A binder at this site has to cover exposed aromatic and aliphatic side chains while accommodating the lysines, arginines and polar groups that lie among them. Burying the first kind is usually favorable, but taking water from the second has a cost unless something replaces it. The target is a bacterial cold-shock domain (CSD) protein, the site spans its strands and nearby loops, and the binder is a nanobody.

Target sequence: MPTGKIKWVSQQMGAGFIRSDEGKNVFFRLSAIRSSEMKTIRRGQCVSFDIVENLKSISPTAASVKTSDTMDD

Starting nanobody: EVQLVESGGGLVQPGGSLRLSCAASGFTSIIYMSSWVRQAPGKGLEWVADIFPEDGIIWYVDSVKGRFTISRDNAKKSLYLQMNSLRAEDTAVYYCARISLSPGSEPIYYHRGQGTLVTVSS

Co-folded model of the target and the binder:
Amino acid sequence: MPTGKIKWVSQQMGAGFIRSDEGKNVFFRLSAIRSSEMKTIRRGQCVSFDIVENLKSISPTAASVKTSDTMDD
Amino acid sequence: EVQLVESGGGLVQPGGSLRLSCAASGFTSIIYMSSWVRQAPGKGLEWVADIFPEDGIIWYVDSVKGRFTISRDNAKKSLYLQMNSLRAEDTAVYYCARISLSPGSEPIYYHRGQGTLVTVSS
């Protein structure tokens, strides 16, 4: 299961980017986050997610973004 | 038509400096993430630096922190990368890239130009 940390998130744009543990930028929409977890989404938050291919971008897109209680160092 | 044109590459000795520029035209959206991405010979793409919209937060890959500086000029729609203390491992084709938001239902677009070659060699 892919994991990473939130690099940037904007409520105004409804979107953000994750830095995956493999060093890639991963785009996500806030709609991929459960409403119960929305308050914990911020820069530096550890997350797990599913990858969905995006043919118009070299950045993969995340789906089902979930917060993690534990940060990797 | 959307165009990104990178410039400023060249041959430089280790420890030297270069300043890359990216001119953008044809974009209809003003909200975008801007990035420098590089590809070393025989390797995949590596994100080097990002500047995020709205608050201008900047990210660097660890290997360039303290040596490279990303900047932009929104009025001129230009993106820059100042590269100092260059090392042989920085040799690559450097591309600028943008992810745009379009009004309506258009998906996010990612664009890059043909790149500019940076060679760091004695």

All structures here are computed, and every gain, loss or tie is an estimate rather than a measurement. Numbering runs sequentially along each chain and follows no antibody scheme. Each trial is built on the working design, the best-ranked variant so far.

## Trial 1

The likely effect of M33W with I57E is weaker binding. In the starting nanobody, Met33 of CDR1 lies against target Phe17, and Ile57 of CDR2 against target Trp8 and Arg43. The variant cannot be placed reliably, so crowding at 33 or a misplaced charge at 57 is only a guess.

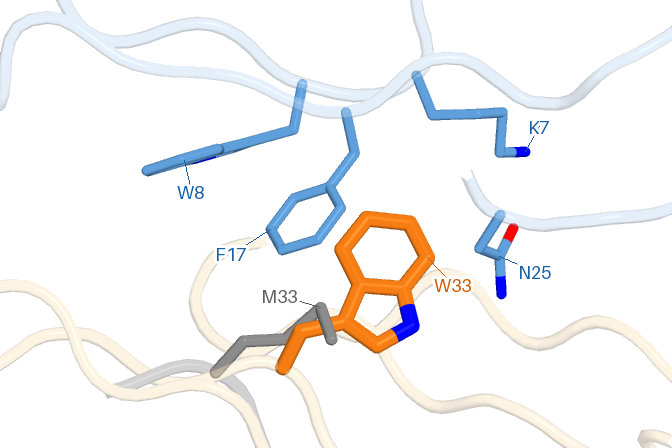
M33W near target Lys7, Trp8, Phe17 and Asn25, with the old side chain gray, the new one orange and target residues blue. Here and below, any dashes link polar atoms that lie close in one sampled model; the description keeps to bonds found in a majority of the models.

## Trial 2

The I108P and L-for-Y exchange Y110L, both in CDR3, are together predicted to help binding. Proline keeps the isoleucine's contact with target Phe27, while position 110 moves from target Ser57 to Ile58, a natural partner for leucine. Binder Tyr32 also gains packing against target Ala15, Phe17 and Phe27. Proline may stiffen the loop in a useful shape, though the two effects cannot be separated. Both mutations enter the working design.

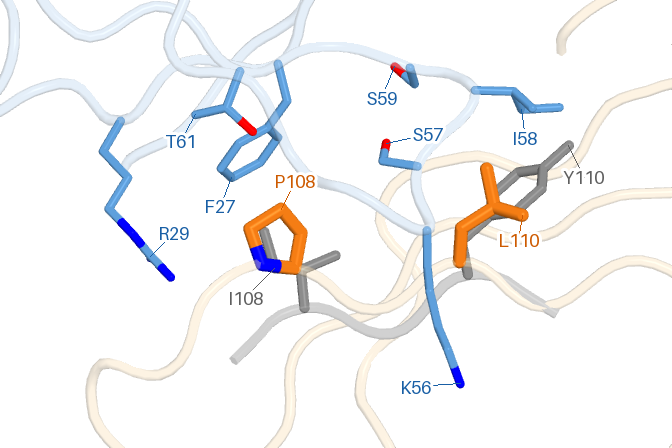
I108P and Y110L, with target residues including Phe27, Ser57 and Ile58.

## Trial 3

F52N with I57L, versus the working design: much weaker predicted binding. Phe52 in CDR2 ordinarily rests on target Lys7, Trp8 and Phe17, with binder Ile57 also against Trp8. No dependable pose emerges, but a small polar asparagine seems a poor replacement for a ring on this aromatic surface.

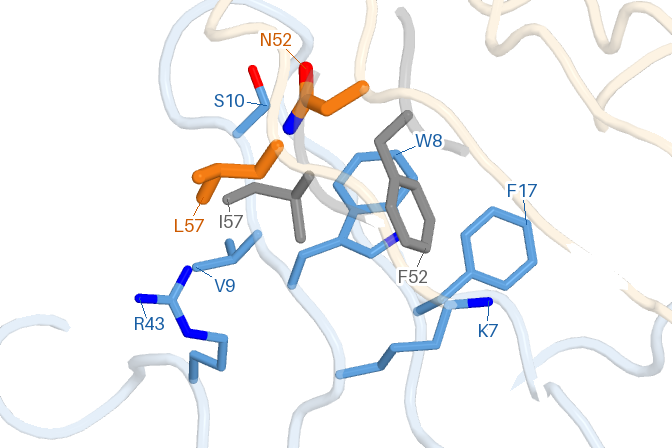
F52N and I57L near target Lys7, Trp8, Phe17 and Arg43.

## Trial 4

Y32W with S105D is expected to make the nanobody far less potent at binding. Tyr32 in CDR1 fits against target Met13, Ala15, Phe17 and Phe27, whereas Ser105 in CDR3 only grazes target Arg29. Tryptophan may be too bulky here, although the variant's geometry is uncertain.

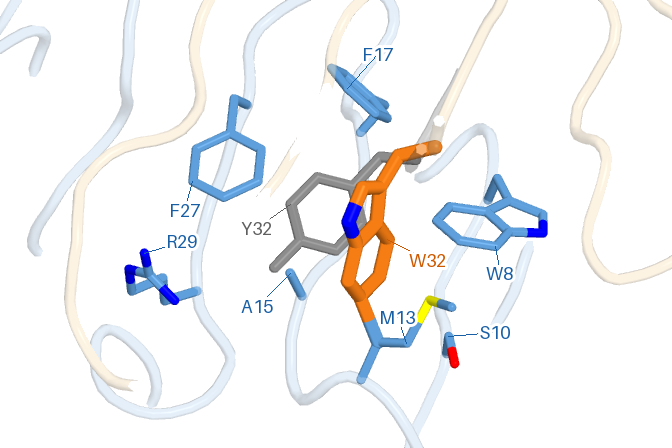
Y32W among target Met13, Ala15, Phe17 and Phe27.

## Trial 5

The D50E, F52V variant is predicted to bind much less tightly than the working design. Asp50 in CDR2 makes a salt bridge to target Lys7 and a hydrogen bond to target Asn25. Glutamate keeps the charge but may overreach, while valine removes the ring at 52. Without a trustworthy pose, either could be responsible.

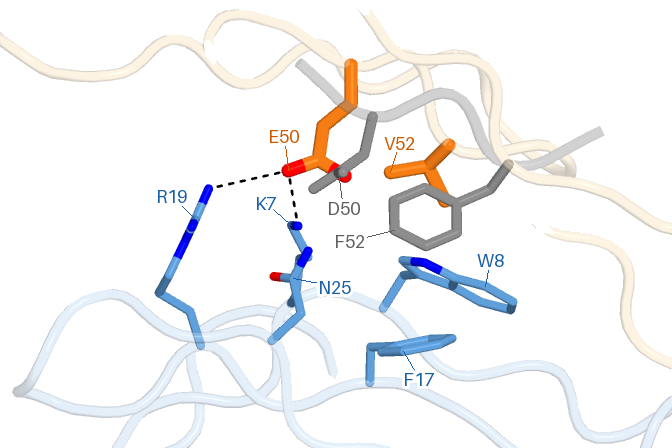
D50E and F52V beside target Lys7, Trp8, Phe17 and Asn25.

## Trial 6

The computed effect of Y32L with E54H is stronger binding. Binder Leu32 keeps target Met13, Phe17 and Phe27 and trades Ala15 for Trp8, so an aliphatic group can evidently serve this patch. In CDR2, histidine gives up the glutamate's hydrogen bond to target Ser10 and its contact with Trp8, instead bonding to and lying along Gln12 while retaining Met13. Both mutations are carried forward.

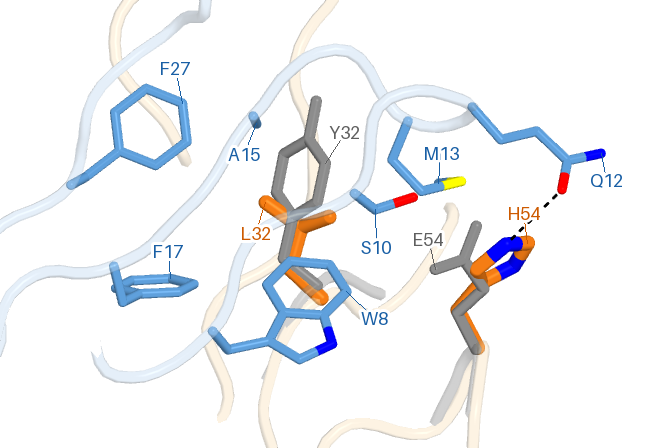
Y32L and E54H, with target Trp8, Ser10, Gln12, Met13, Phe17 and Phe27.

## Trial 7

Combining H54E and W59Y in CDR2 hurts predicted binding. Glu54 returns from target Gln12 to Ser10 and Trp8. Tyr59 keeps the tryptophan's packing on target Lys7 and Arg19 and adds a hydrogen bond to Arg19. However, binder Leu32 and Asp55 stop packing on target Trp8, and binder Trp47 leaves target Lys24, suggesting a looser fit overall.

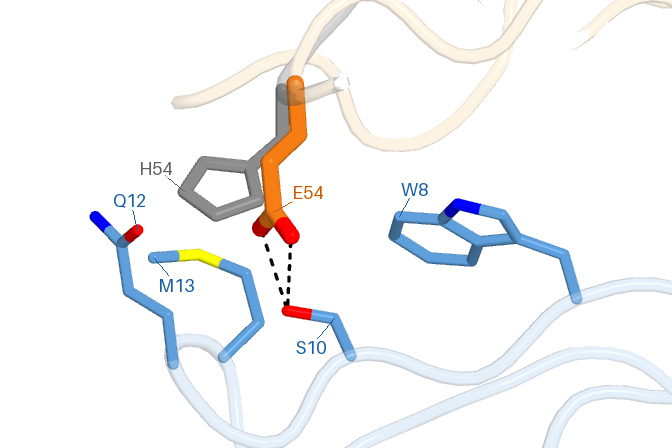
H54E beside target Trp8, Ser10, Gln12 and Met13.

## Trial 8

D55G with L110F, against the working design: far weaker modelled binding. Asp55 in CDR2 both touches and hydrogen-bonds to target Trp8; glycine holds no lasting contact, and neighboring His54 loses target Gln12. Binder Pro53 picks up target Trp8 and Met13, apparently without compensating. Since Phe110 still meets target Ile58, the CDR2 mutation is the likelier cause.

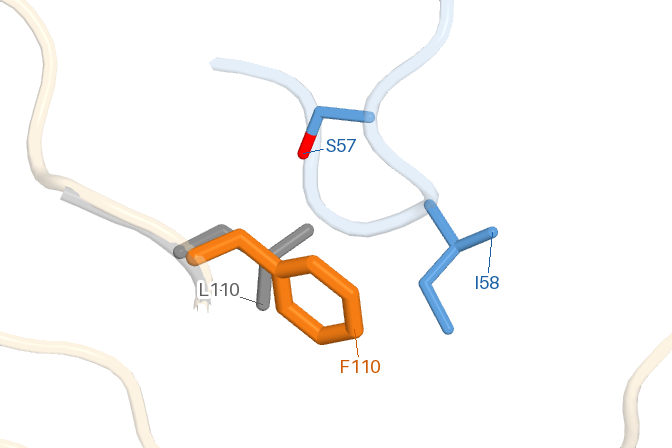
L110F next to target Ser57 and Ile58.

## Trial 9

W59A with S105Q is predicted to leave a much less potent binder. Alanine cannot offer the broad face that binder Trp59 lays against target Lys7 and Arg19, the sort of cationic side chains that aromatic rings suit. Binder Ser105 has little contact to lose, so I suspect position 59, though the variant has no reliable placement.

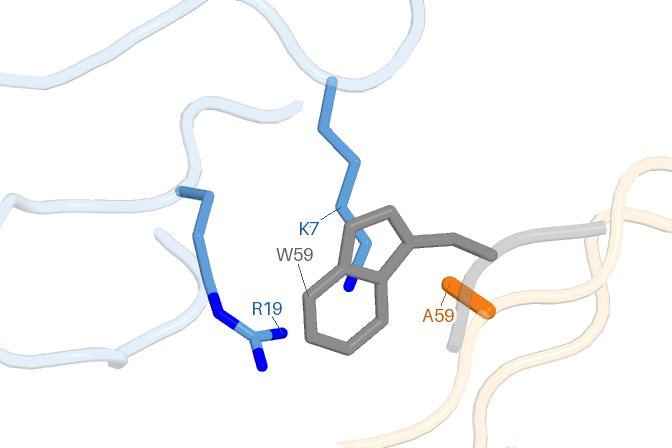
W59A with target Lys7 and Arg19.

## Trial 10

The D55F, W59V variant is expected to bind far less tightly than the working design. Phenylalanine cannot reproduce the aspartate's side-chain hydrogen bonding at target Trp8, and valine has little reach toward target Lys7 and Arg19. That is chemical inference, as the modelled complex is uncertain.

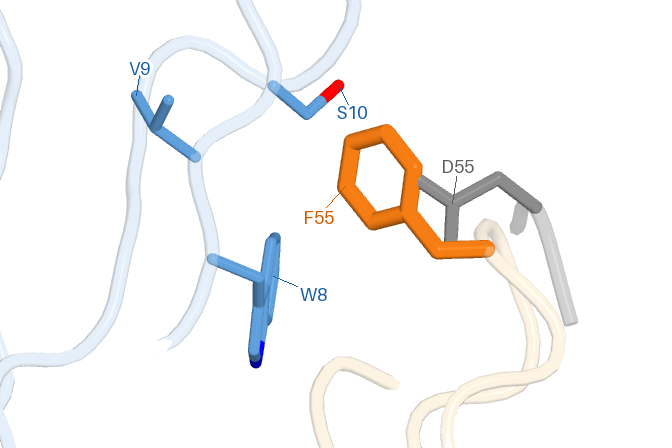
D55F near target Trp8, Val9 and Ser10.

## Trial 11

The predicted effect of M33L with D55L is much weaker binding. Binder Met33 now spans target Phe17 and Asn25, where a branched leucine might fit less well. Leucine at 55 is roughly aspartate's shape but offers no acceptor to target Trp8. No convincing pose is available to distinguish these explanations.

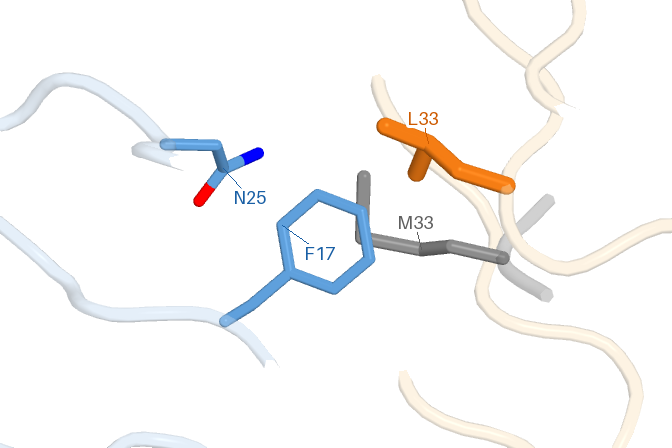
M33L beside target Phe17 and Asn25.

## Trial 12

Pairing M33L with I57N greatly hurts computed binding. Leu33 keeps the methionine's partners, target Phe17 and Asn25, but polar Asn57 hardly reaches target Trp8. Binder Leu32 also loses target Trp8 and Met13, and framework Leu45 loses target Ile58. Poorer hydrophobic cover is a plausible cause, though Leu33 may share the blame.

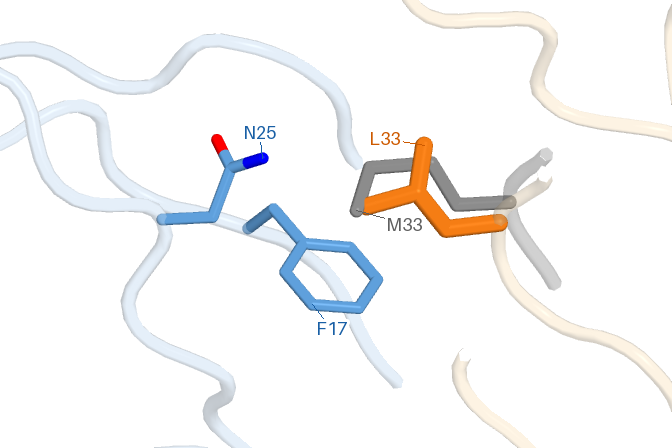
M33L, with Phe17 and Asn25 of the target.

## Trial 13

P107L with P108V, versus the working design: weaker predicted binding. Binder Pro107 rests on target Glu53, whereas leucine merely brushes Ile58; Val108 retains target Phe27. Again binder Leu32 leaves target Trp8 and Met13, and Leu45 leaves target Ile58. Removing both prolines may relax CDR3 and alter how the whole nanobody sits.

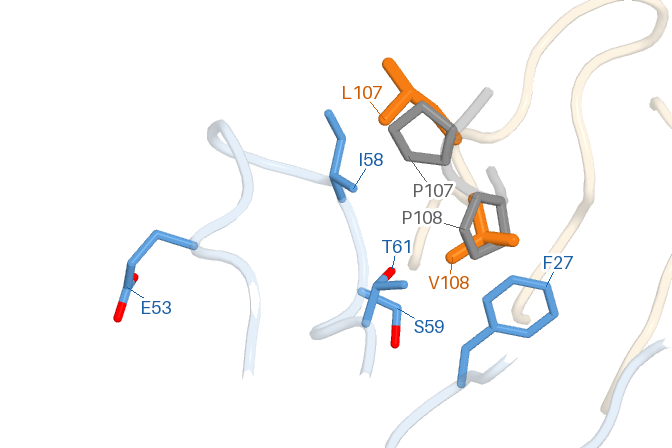
P107L and P108V near target Phe27, Glu53 and Ile58.

## Trial 14

H54E with P108A is predicted to leave the binder about equally potent. Glu54 again exchanges target Gln12 and Met13 for Ser10 and Trp8. Ala108 keeps target Phe27 and adds a main-chain hydrogen bond with target Ser59, which may offset losing the contacts of binder Leu32 with target Trp8 and binder Trp47 with target Lys24. The working design is unchanged.

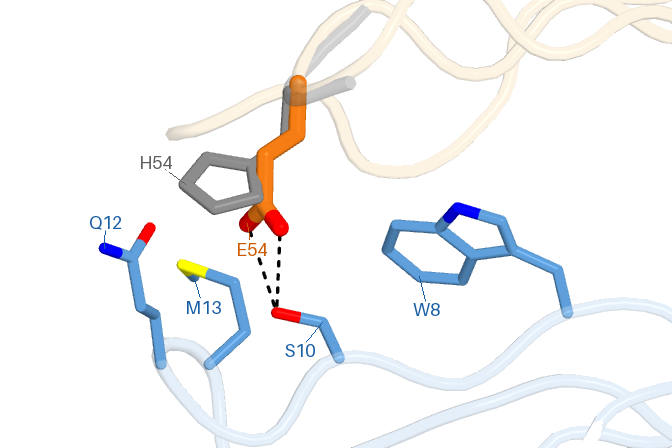
H54E among target Trp8, Ser10, Gln12 and Met13.

## Trial 15

The W59Y, S105T variant is modelled as binding much less tightly. Tyr59 still lies on target Lys7 and Arg19 and gains a hydrogen bond to the latter, while Thr105 gains a backbone hydrogen bond to target Arg29. These contacts do not explain the drop. Tyrosine also appears in trial 7, which hints that the larger tryptophan ring matters.

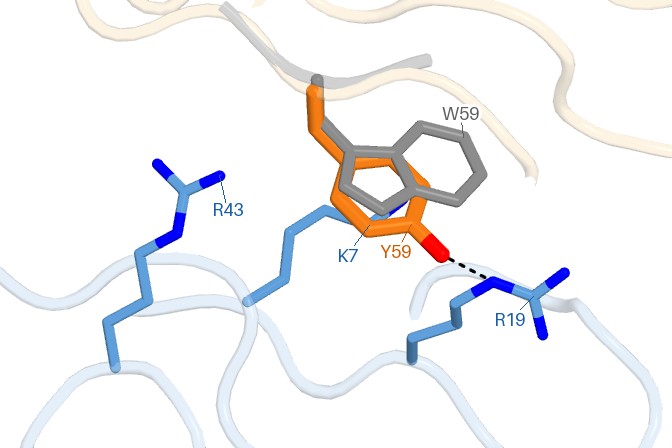
W59Y with target Lys7, Arg19 and Arg43.

## Trial 16

The expected effect of L32V with P107L is weaker binding. Where binder Leu32 reaches target Trp8, Met13, Phe17 and Phe27, the shorter valine meets only Phe17. Leu107 keeps target Glu53 and adds Thr61, and binder Leu101 gains target Arg29, but these seem not to repay the lost hydrophobic packing.

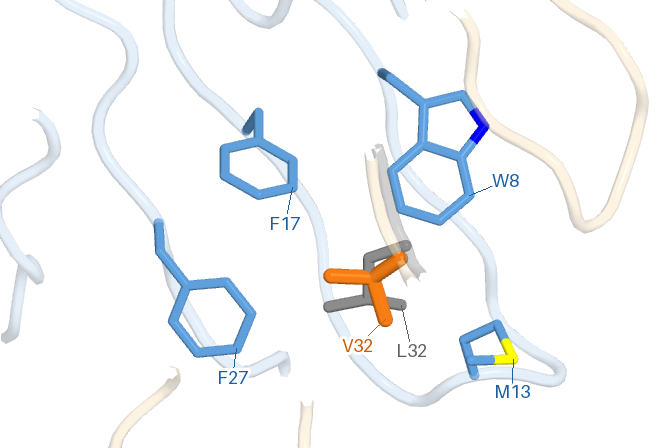
L32V facing target Trp8, Met13, Phe17 and Phe27.

## Trial 17

Together, G104A and L110Y in CDR3 help predicted binding. Tyr110 extends along target Lys56, Ser57 and Ile58, where leucine meets only Ile58, and framework Val37 joins in against Ile58. Position 104 loses its backbone hydrogen bond to target Arg29, but binder Pro103 makes one instead. Broader cover of the target loop may outweigh binder Leu32 slipping off target Trp8. Both mutations are kept.

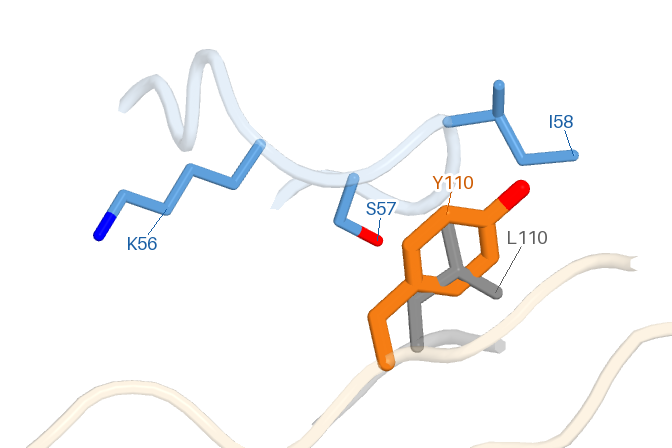
L110Y alongside target Lys56, Ser57 and Ile58.

## Trial 18

L32R with W59K, against the working design: far weaker predicted binding. Arginine would bring a charge to target Met13, Phe17 and Phe27, and lysine would face the like charges of target Lys7 and Arg19. Both look unfavorable, although no credible pose confirms either.

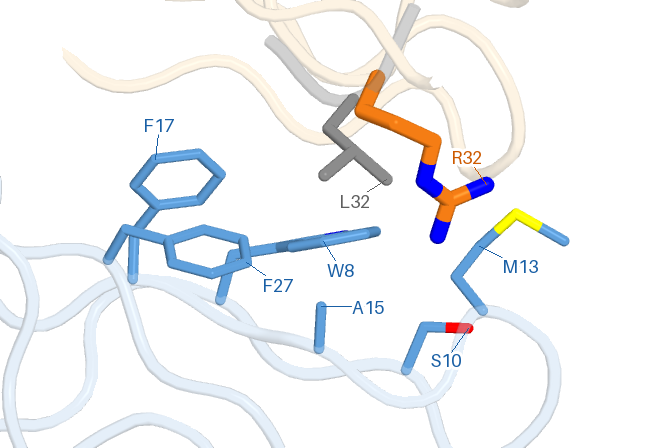
L32R, laid onto the earlier design's pose, near target Trp8, Met13, Phe17 and Phe27.

## What the target asks of a binder

The best design is that of trial 17, which differs from the start by Y32L, E54H, G104A and I108P; position 110 is tyrosine once more. Its interface is confidently modelled, and its predicted binding is far better than that of the start.

Final sequence: EVQLVESGGGLVQPGGSLRLSCAASGFTSIILMSSWVRQAPGKGLEWVADIFPHDGIIWYVDSVKGRFTISRDNAKKSLYLQMNSLRAEDTAVYYCARISLSPASEPPYYHRGQGTLVTVSS

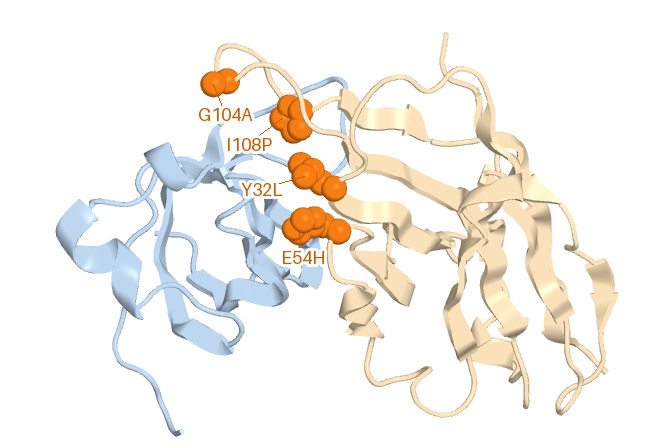
The whole final complex, with the target pale blue, the binder pale orange and side chains that differ from the start as orange spheres.

Because the mutations come in pairs, preferences at single positions are inferences. The predictions favor fitted hydrophobic cover over target Trp8, Met13, Phe17 and Phe27, supplied by binder Leu32, Met33, Phe52, Ile57 and Ile99, with a compact residue such as proline at 108. Around that core they favor binder Trp59 against target Lys7 and Arg19, and short acidic side chains at 50 and 55, the first for target Lys7 and Asn25 and the second for Trp8. Binder position 54 appears more tolerant, as histidine and glutamate each find a hydrogen bond. In the favored design, Tyr110 and framework Val37, Leu45 and Trp47 gather around target Ile58, while the CDR3 backbone engages target Arg29.

The predictions disfavor variants that shrink Phe52 or Trp59, replace either aspartate, put polar groups at 57, or remove the prolines at 107 and 108 together. The same goes for a side chain at 32 that is too short, too bulky or charged. An added hydrogen bond is no assurance of better predicted binding, particularly when packing is lost elsewhere.